# Side-chain edits to a minibinder against ALG13

The surface covered by the binder consisted of several helices rich in methionine, leucine and phenylalanine, bordered by polar residues and an aromatic loop. It belonged to the UDP-N-acetylglucosamine transferase subunit ALG13 homolog from Syrphini, whose sequence here may represent a single domain.

Target sequence: MIQLKSIYVTVGTTKFDALIEKIFSDDILLLLRRRGCKKITVQYGTGKAPPVNKAQNYGIAVEIYQFKFGPERTDIINSDLTIGHAGAGTCMDILKNKKPGLVVVNDTLMDNHQVELAEQLAKDSYIFQCNLSSLEKSLKVLDFETLVPYEKGRGMPAFISHLREMMRT

Starting binder, 80 residues in four helices: DAEEELMRLIEEFFKRFDPEDFERDVKRIARRFDDSIEQLFMYSIIEAIRSFRFLKDFLHERFGDISEEDFLRYFVEKFR

A model of the two together, with the target as the first chain:
């Protein structure tokens, strides 16, 4: 059984209260406690503040904040798993910092190609992906050994090449 | 060095073009890649631009006016 001593939850700049409510459900909190969870850090954006007292009933300390200016690397680095909205920036931060990530697709709030990208990243084994209804099942079956590492700087040469093309006049 | 080249090209781009035109063009180009990591890199640039604008507009009292230098530093740190 994978141990998850610390969890980072992030919604970026979206309102994704449903994700935070799901994380703080009794079923998920019990699962996290069974995995040895001692701490959840939640970046909740413009949404509702998470129900901190609920997690404390399971012996889990909670830290919350709306936003921090700058990359979210410290909270990702200090966690055993990041659970977040499936935005490209969040996926990049997870991969860049070489930590496991589970991204939750919200079909009603995301562009079709954002959803397709998250699904493709999961198909290529860079991250795990689910939706709200499958979040608990996904947490039960996580296997970090299936993840493929991100190679630092990959994608930058292609971007530089395309930027140069765009700047030619 | 690739990071320095990226920084210089981004600075030149923002001097010449509207960031919204940049976002549109990157989005069009990104869909041509089969490699999910290359697509991720392109789309994360778009999201960084949107996130910076959102935070500037939403939290300006807390952070004050955020300069173009701060934006560029934030943007580059996303991709280091």
């Amino acid at each position: 059984m994978i141990q998850l001593k610390s969890i980072y939850v992030t919604v970026g700049t979206t309102k994704f209260d449903a994700l935070i409510e799901k994380i703080f459900s009794d079923d998920i909190l019990l699962l996290l406690r069974r995995r040895g969870c001692k701490k959840i850090t939640v970046q909740y954006g413009t949404g509702k503040a998470p129900p901190v007292n609920k997690a404390q009933n399971y012996g889990i300390a909670v830290e919350i904040y709306q936003f921090k200016f700058g990359p979210e690397r410290t909270d990702i680095i200090n966690s055993d798993l990041t659970i977040g909205h499936a935005g490209a920036g969040t996926c990049m931060d997870i991969l860049k910092n070489k930590k496991p990530g589970l991204v939750v697709v919200n079909d009603t709030l995301m562009d079709n190609h954002q959803v397709e990208l998250a699904e493709q990243l999961a198909k290529d084994s860079y991250i795990f992906q689910c939706n709200l209804s499958s979040l608990e099942k996904s947490l039960k079956v996580l296997d970090f050994e299936t993840l493929v590492p991100y190679e630092k700087g990959r994608g930058m040469p292609a971007f530089i090449s395309h930027l140069r093309e765009m700047m030619r006049t | 060095d690739a990071e320095e080249e990226l920084m210089r090209l981004i600075e030149e781009f923002f001097k010449r073009f509207d960031p919204e035109d940049f976002e549109r063009d990157v989005k069009r180009i990104a869909r041509r890649f089969d490699d999910s990591i290359e697509q991720l890199f392109m789309y994360s640039i778009i999201e960084a631009i949107r996130s910076f604008r959102f935070l500037k507009d939403f939290l300006h009292e807390r952070f004050g006016d955020i300069s173009e230098e701060d934006f560029l530093r934030y943007f580059v740190e996303k991709f280091r």

All structures and binding outcomes below came from computational prediction, and none was measured experimentally. Each design was built on and compared with the best one so far, called the reference.

## Y to P at position 43

Binder Y43, in the third helix, lay against target H113 and L117. The calculation disfavored proline here, and the design could not be placed on the target with confidence. Proline lacks a backbone amide hydrogen, so it probably disturbed the helix as well as removing the aromatic contact.

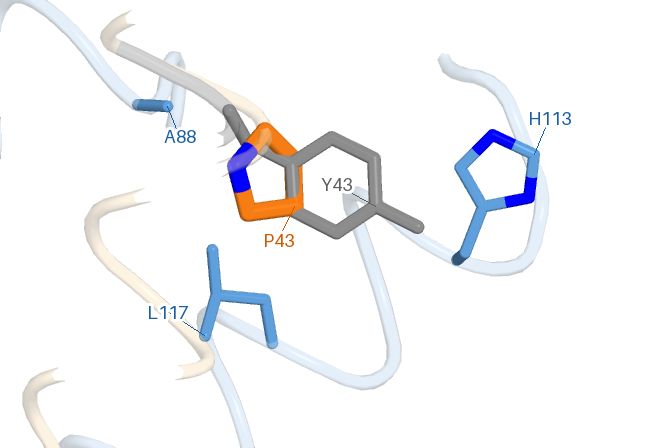
Y to P at position 43 near target A88, H113 and L117, with the variant laid onto the earlier pose (old side chain gray, new orange, target blue). Throughout, dashed lines are the polar contacts of just the one model drawn; only those that persist from model to model count as bonds in the text.

## R to Y at position 31

In the second helix, binder R31 only grazed target H113. The calculation was indifferent to the edit, which was dropped. The tyrosine found no lasting partner, suggesting that this position contributed little.

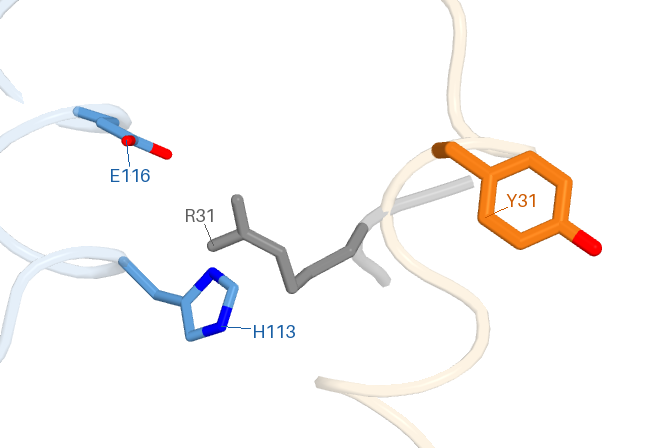
R to Y at position 31, with target H113 and E116.

## D to L at position 25

Binder D25, also in the second helix, rested on target M166. Leucine was strongly favored by the calculation, and this design became the reference. L25 reached both target L163 and M166, while binder F17 gained target M166 and binder I29 gained target F159. Replacing a charge beside nonpolar side chains probably allowed a more continuous hydrophobic interface.

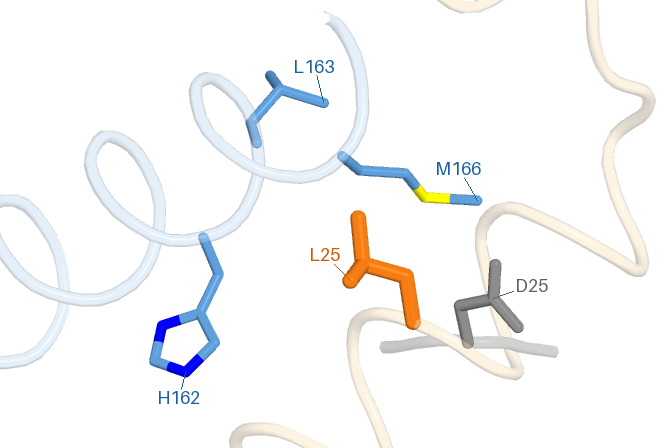
D to L at position 25, with target H162, L163 and M166.

## D to M at position 1, E to R at 12, R to E at 32

Binder D1 had no stable target contact, while E12 in the first helix brushed target M167 and R32 in the second brushed target H162. The calculation favored the combination, and all three edits were carried forward.

M1 remained free. R12 lay against target M167 and hydrogen-bonded to its backbone, a bond that binder R16 lost, and E32 hydrogen-bonded to target H162. Either polar contact may have helped, but the edits were never tested separately.

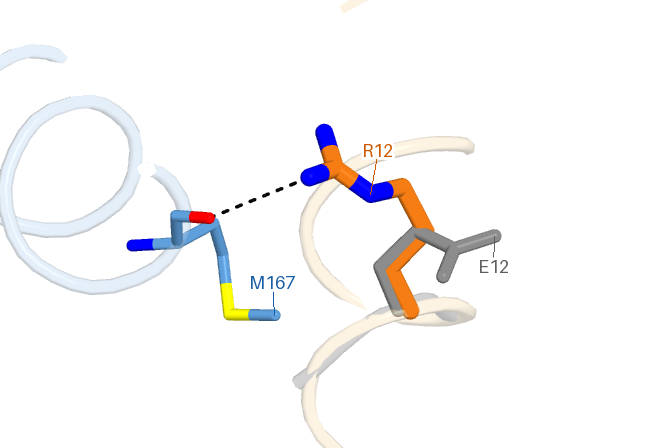
E to R at position 12, with target M167.

## S to T at position 36, S to E at 51

In the third helix, binder S36 touched target Q120 and hydrogen-bonded to target D124, while S51 just reached target T13. The pair was neither favored nor disfavored, so the reference stood. T36 added target L121 but gave up the hydrogen bond, and E51 settled against target T13. Gains and losses may have cancelled.

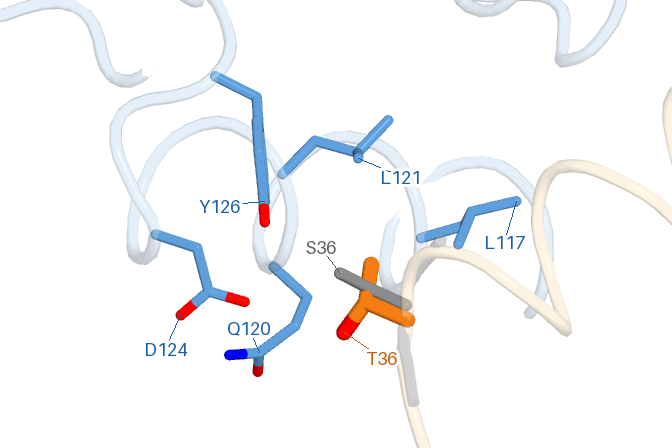
S to T at position 36, with target L117, Q120, L121, D124 and Y126.

## Y to R at position 74, F to I at 79

Both positions lay in the fourth helix. In the reference, binder Y74 held no consistent contact, and F79 skimmed target K96 and M156. This design was favored by the calculation and replaced the reference.

R74 lay against target F69, and I79 met target F159, which binder L6 and F75 no longer touched. Arginine can stack on an aromatic ring, and isoleucine may have fitted the hydrophobic patch better, but neither edit could be credited alone.

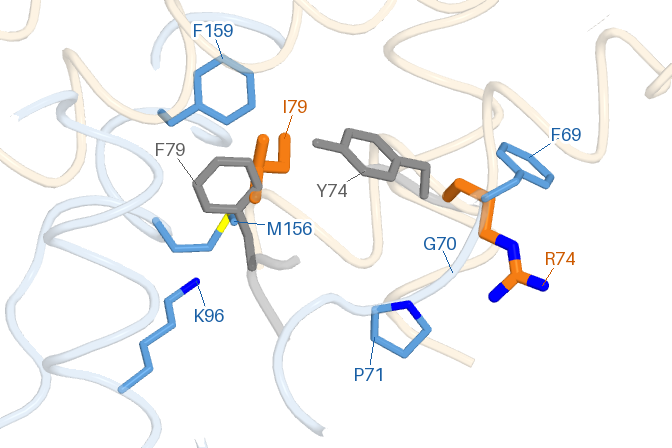
Y to R at position 74 and F to I at 79, with target F69, G70, P71, K96, M156 and F159.

## S to T at position 36, Q to R at 39

Binder S36 met target Q120 and D124, and Q39, a helical turn away, lightly touched target H113 and L117. The calculation showed no preference, and neither edit was kept. T36 again traded its hydrogen bond for target L121, while R39 and binder Y43 leaned on target L117. Extra contact at this edge apparently added little.

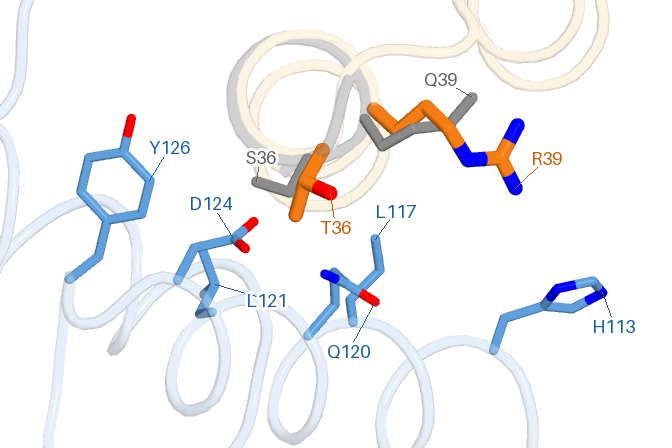
S to T at position 36 and Q to R at 39, with target H113, L117, Q120, L121, D124 and Y126.

## M to A at position 42, L to E at 59

In the third helix, binder M42 covered target G155 and L59 touched target F69. The pair was disfavored by the calculation and discarded.

A42 contacted target F159, E59 lost its partner, and binder F13 lost target L163 and M166. The alanine may have left a gap that shifted the helices, or the glutamate may have been unsuited to an aromatic neighbor.

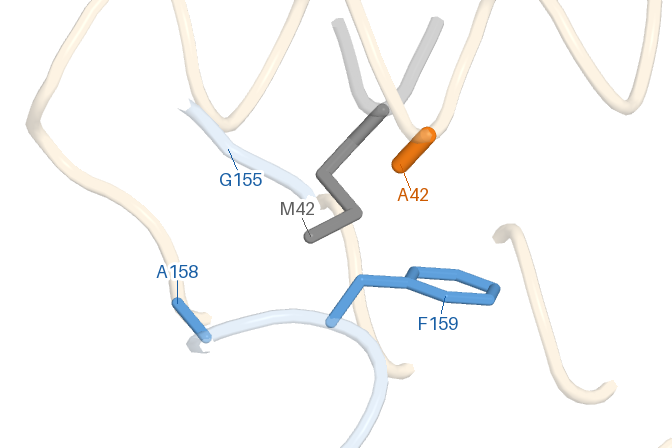
M to A at position 42, with target G155, A158 and F159.

## L to Y at position 25

Binder L25 sat against target L163 and M166. The calculation disfavored tyrosine, and leucine stayed.

Y25 kept target M166 and hydrogen-bonded to the backbone of target H162, but left L163. Binder V26 and I29 also lost target F159. Together with the aspartate result, this suggested a site suited to a nonpolar side chain of moderate size.

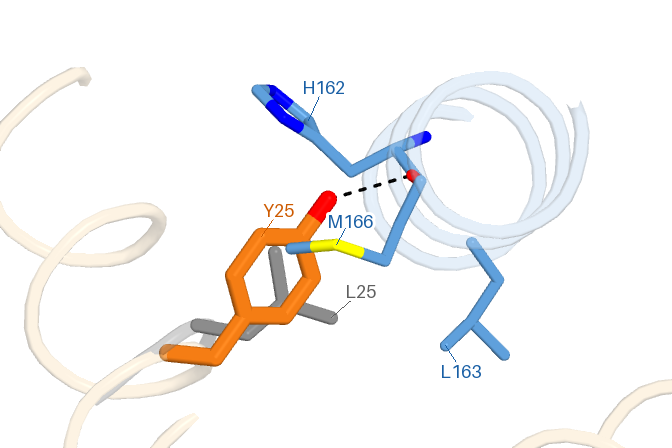
L to Y at position 25, with target H162, L163 and M166.

## I to Y at position 79

Binder I79 was in contact with target F159. Tyrosine was disfavored here too, leaving the reference unchanged.

Y79 instead reached target M92, K96 and M156, with a backbone hydrogen bond to target K152. Meanwhile binder K78 lost its salt bridge to target D93, and binder V26 lost target F159. The ring's bulk probably displaced interactions worth more than those it made.

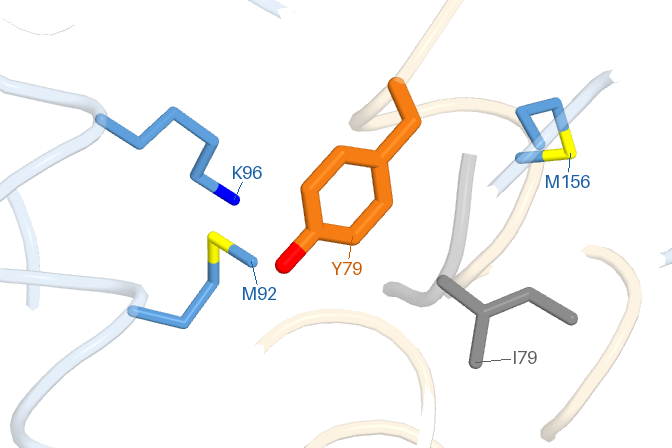
I to Y at position 79, with target M92, K96 and M156 and the old binder laid onto the new pose.

## F to Y at position 13, I to L at 29

Binder F13, in the first helix, touched target L163, M166 and M167, and I29, in the second, touched target F159 and H162. The calculation strongly disfavored the pair, which was not retained.

Both new residues kept the same partners, although binder E32 lost its hydrogen bond to target H162 and binder I79 left target F159. The contacts did not readily explain so large a drop. A buried hydroxyl or altered side-chain branching may have been responsible.

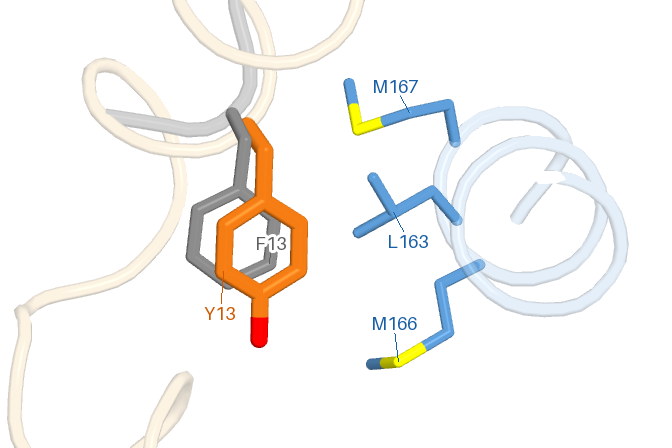
F to Y at position 13, with target L163, M166 and M167.

## F to Y at position 13, I to L at 29, E to Q at 38

The same two edits were joined by one in the third helix, where binder E38 lay against target G153 and R154 and hydrogen-bonded to the backbone of R154 and G155. This design was also heavily disfavored and set aside.

Q38 kept only the hydrogen bond to target R154, Y13 lost target M166, and binder E32 again lost its bond to target H162. Since the pair had fared badly without it, the effect of Q38 remained unclear.

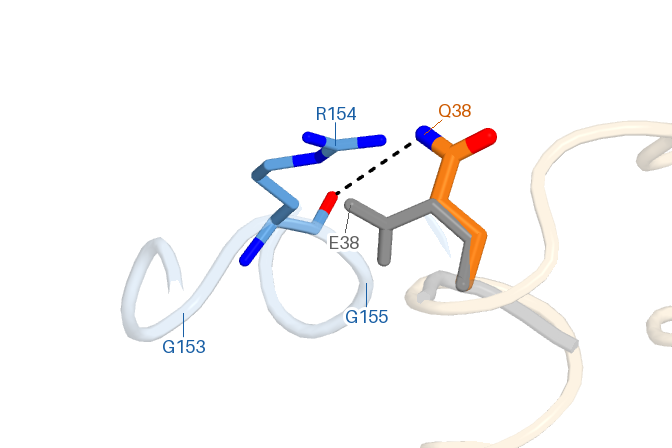
E to Q at position 38, with target G153, R154 and G155.

## D to S at position 34, Q to R at 39, M to A at 42

Binder D34, in a loop, had no regular partner, Q39 grazed target H113 and L117, and M42 covered target G155. The calculation favored the reference over this design.

S34 made a backbone hydrogen bond with target Q120, and R39 bonded to Q120 and formed a salt bridge with target E116. However, A42 again met target F159, and binder F13 again lost target L163 and M166. This recurrence cast suspicion on the alanine, although it was never tested alone.

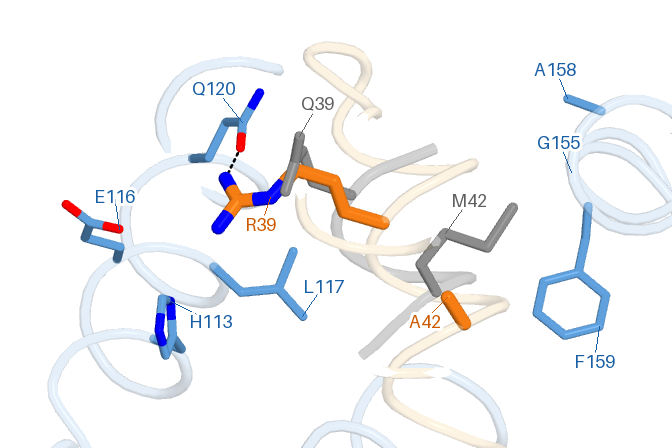
Q to R at position 39 and M to A at 42, with target H113, E116, L117, Q120, G155, A158 and F159.

## S to T at position 36

This design isolated the edit at binder S36, the neighbor of target Q120 and D124. The calculation rated it level with the reference, and serine stayed. T36 once more exchanged the D124 hydrogen bond for contact with target L121, apparently an even trade.

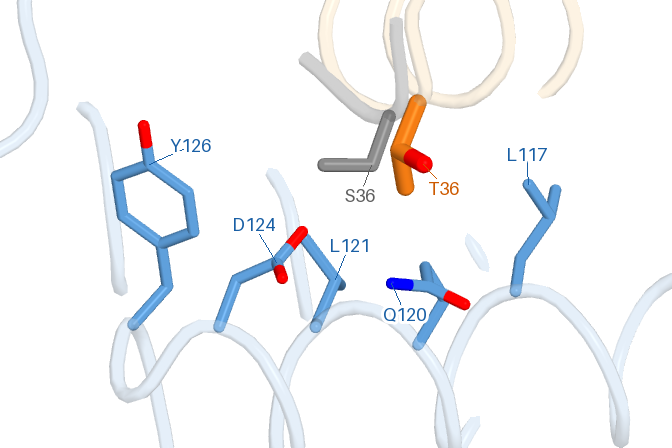
S to T at position 36, with target L117, Q120, L121, D124 and Y126.

## Q to R at position 39

Binder Q39 had only glancing contact with target H113 and L117. Arginine alone made no appreciable difference to the calculation and was not adopted. R39 hydrogen-bonded to target Q120, but binder E38 lost its bond to target G155, possibly offsetting the gain.

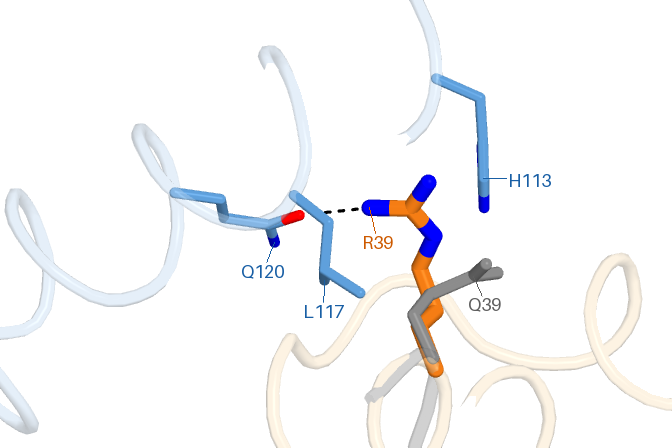
Q to R at position 39, with target H113, L117 and Q120.

## The resulting design

The best design was the one that introduced R74 and I79, and it also carried M1, R12, L25 and E32. The calculation strongly favored it over the start, and its interface was predicted with confidence.

Final sequence: MAEEELMRLIERFFKRFDPEDFERLVKRIAREFDDSIEQLFMYSIIEAIRSFRFLKDFLHERFGDISEEDFLRRFVEKIR

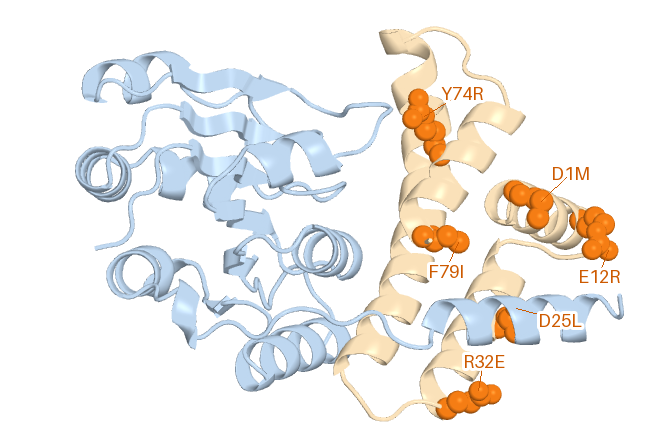
The final complex, with the target pale blue, the binder pale orange and side chains differing from the start as orange spheres.

## What the target wanted from a binder

The predictions favored close nonpolar coverage of target F159, L163, M166 and M167, supplied by binder F13, L25, I29 and I79 with their neighbors. The clearest single gain came from leucine at position 25.

In the third helix, binder L40 and F41 covered target M92, M42 covered target G155, and Y43 met target H113. Binder F54, L55, F58, L59 and R74 lined the target loop bearing F67 and F69. Binder E32, E38, E47 and K78 supplied hydrogen bonds or a salt bridge. Many of these residues were never varied, so their importance rested on modelled contacts alone.

The predictions disfavored proline at binder position 43, tyrosine at 25 or 79, Y13 combined with L29, and both designs containing A42. They were indifferent to the edits tried at 31, 36, 39 and 51. Overall, they favored well-fitting hydrophobic side chains over extra bulk or additional polar contacts around target Q120.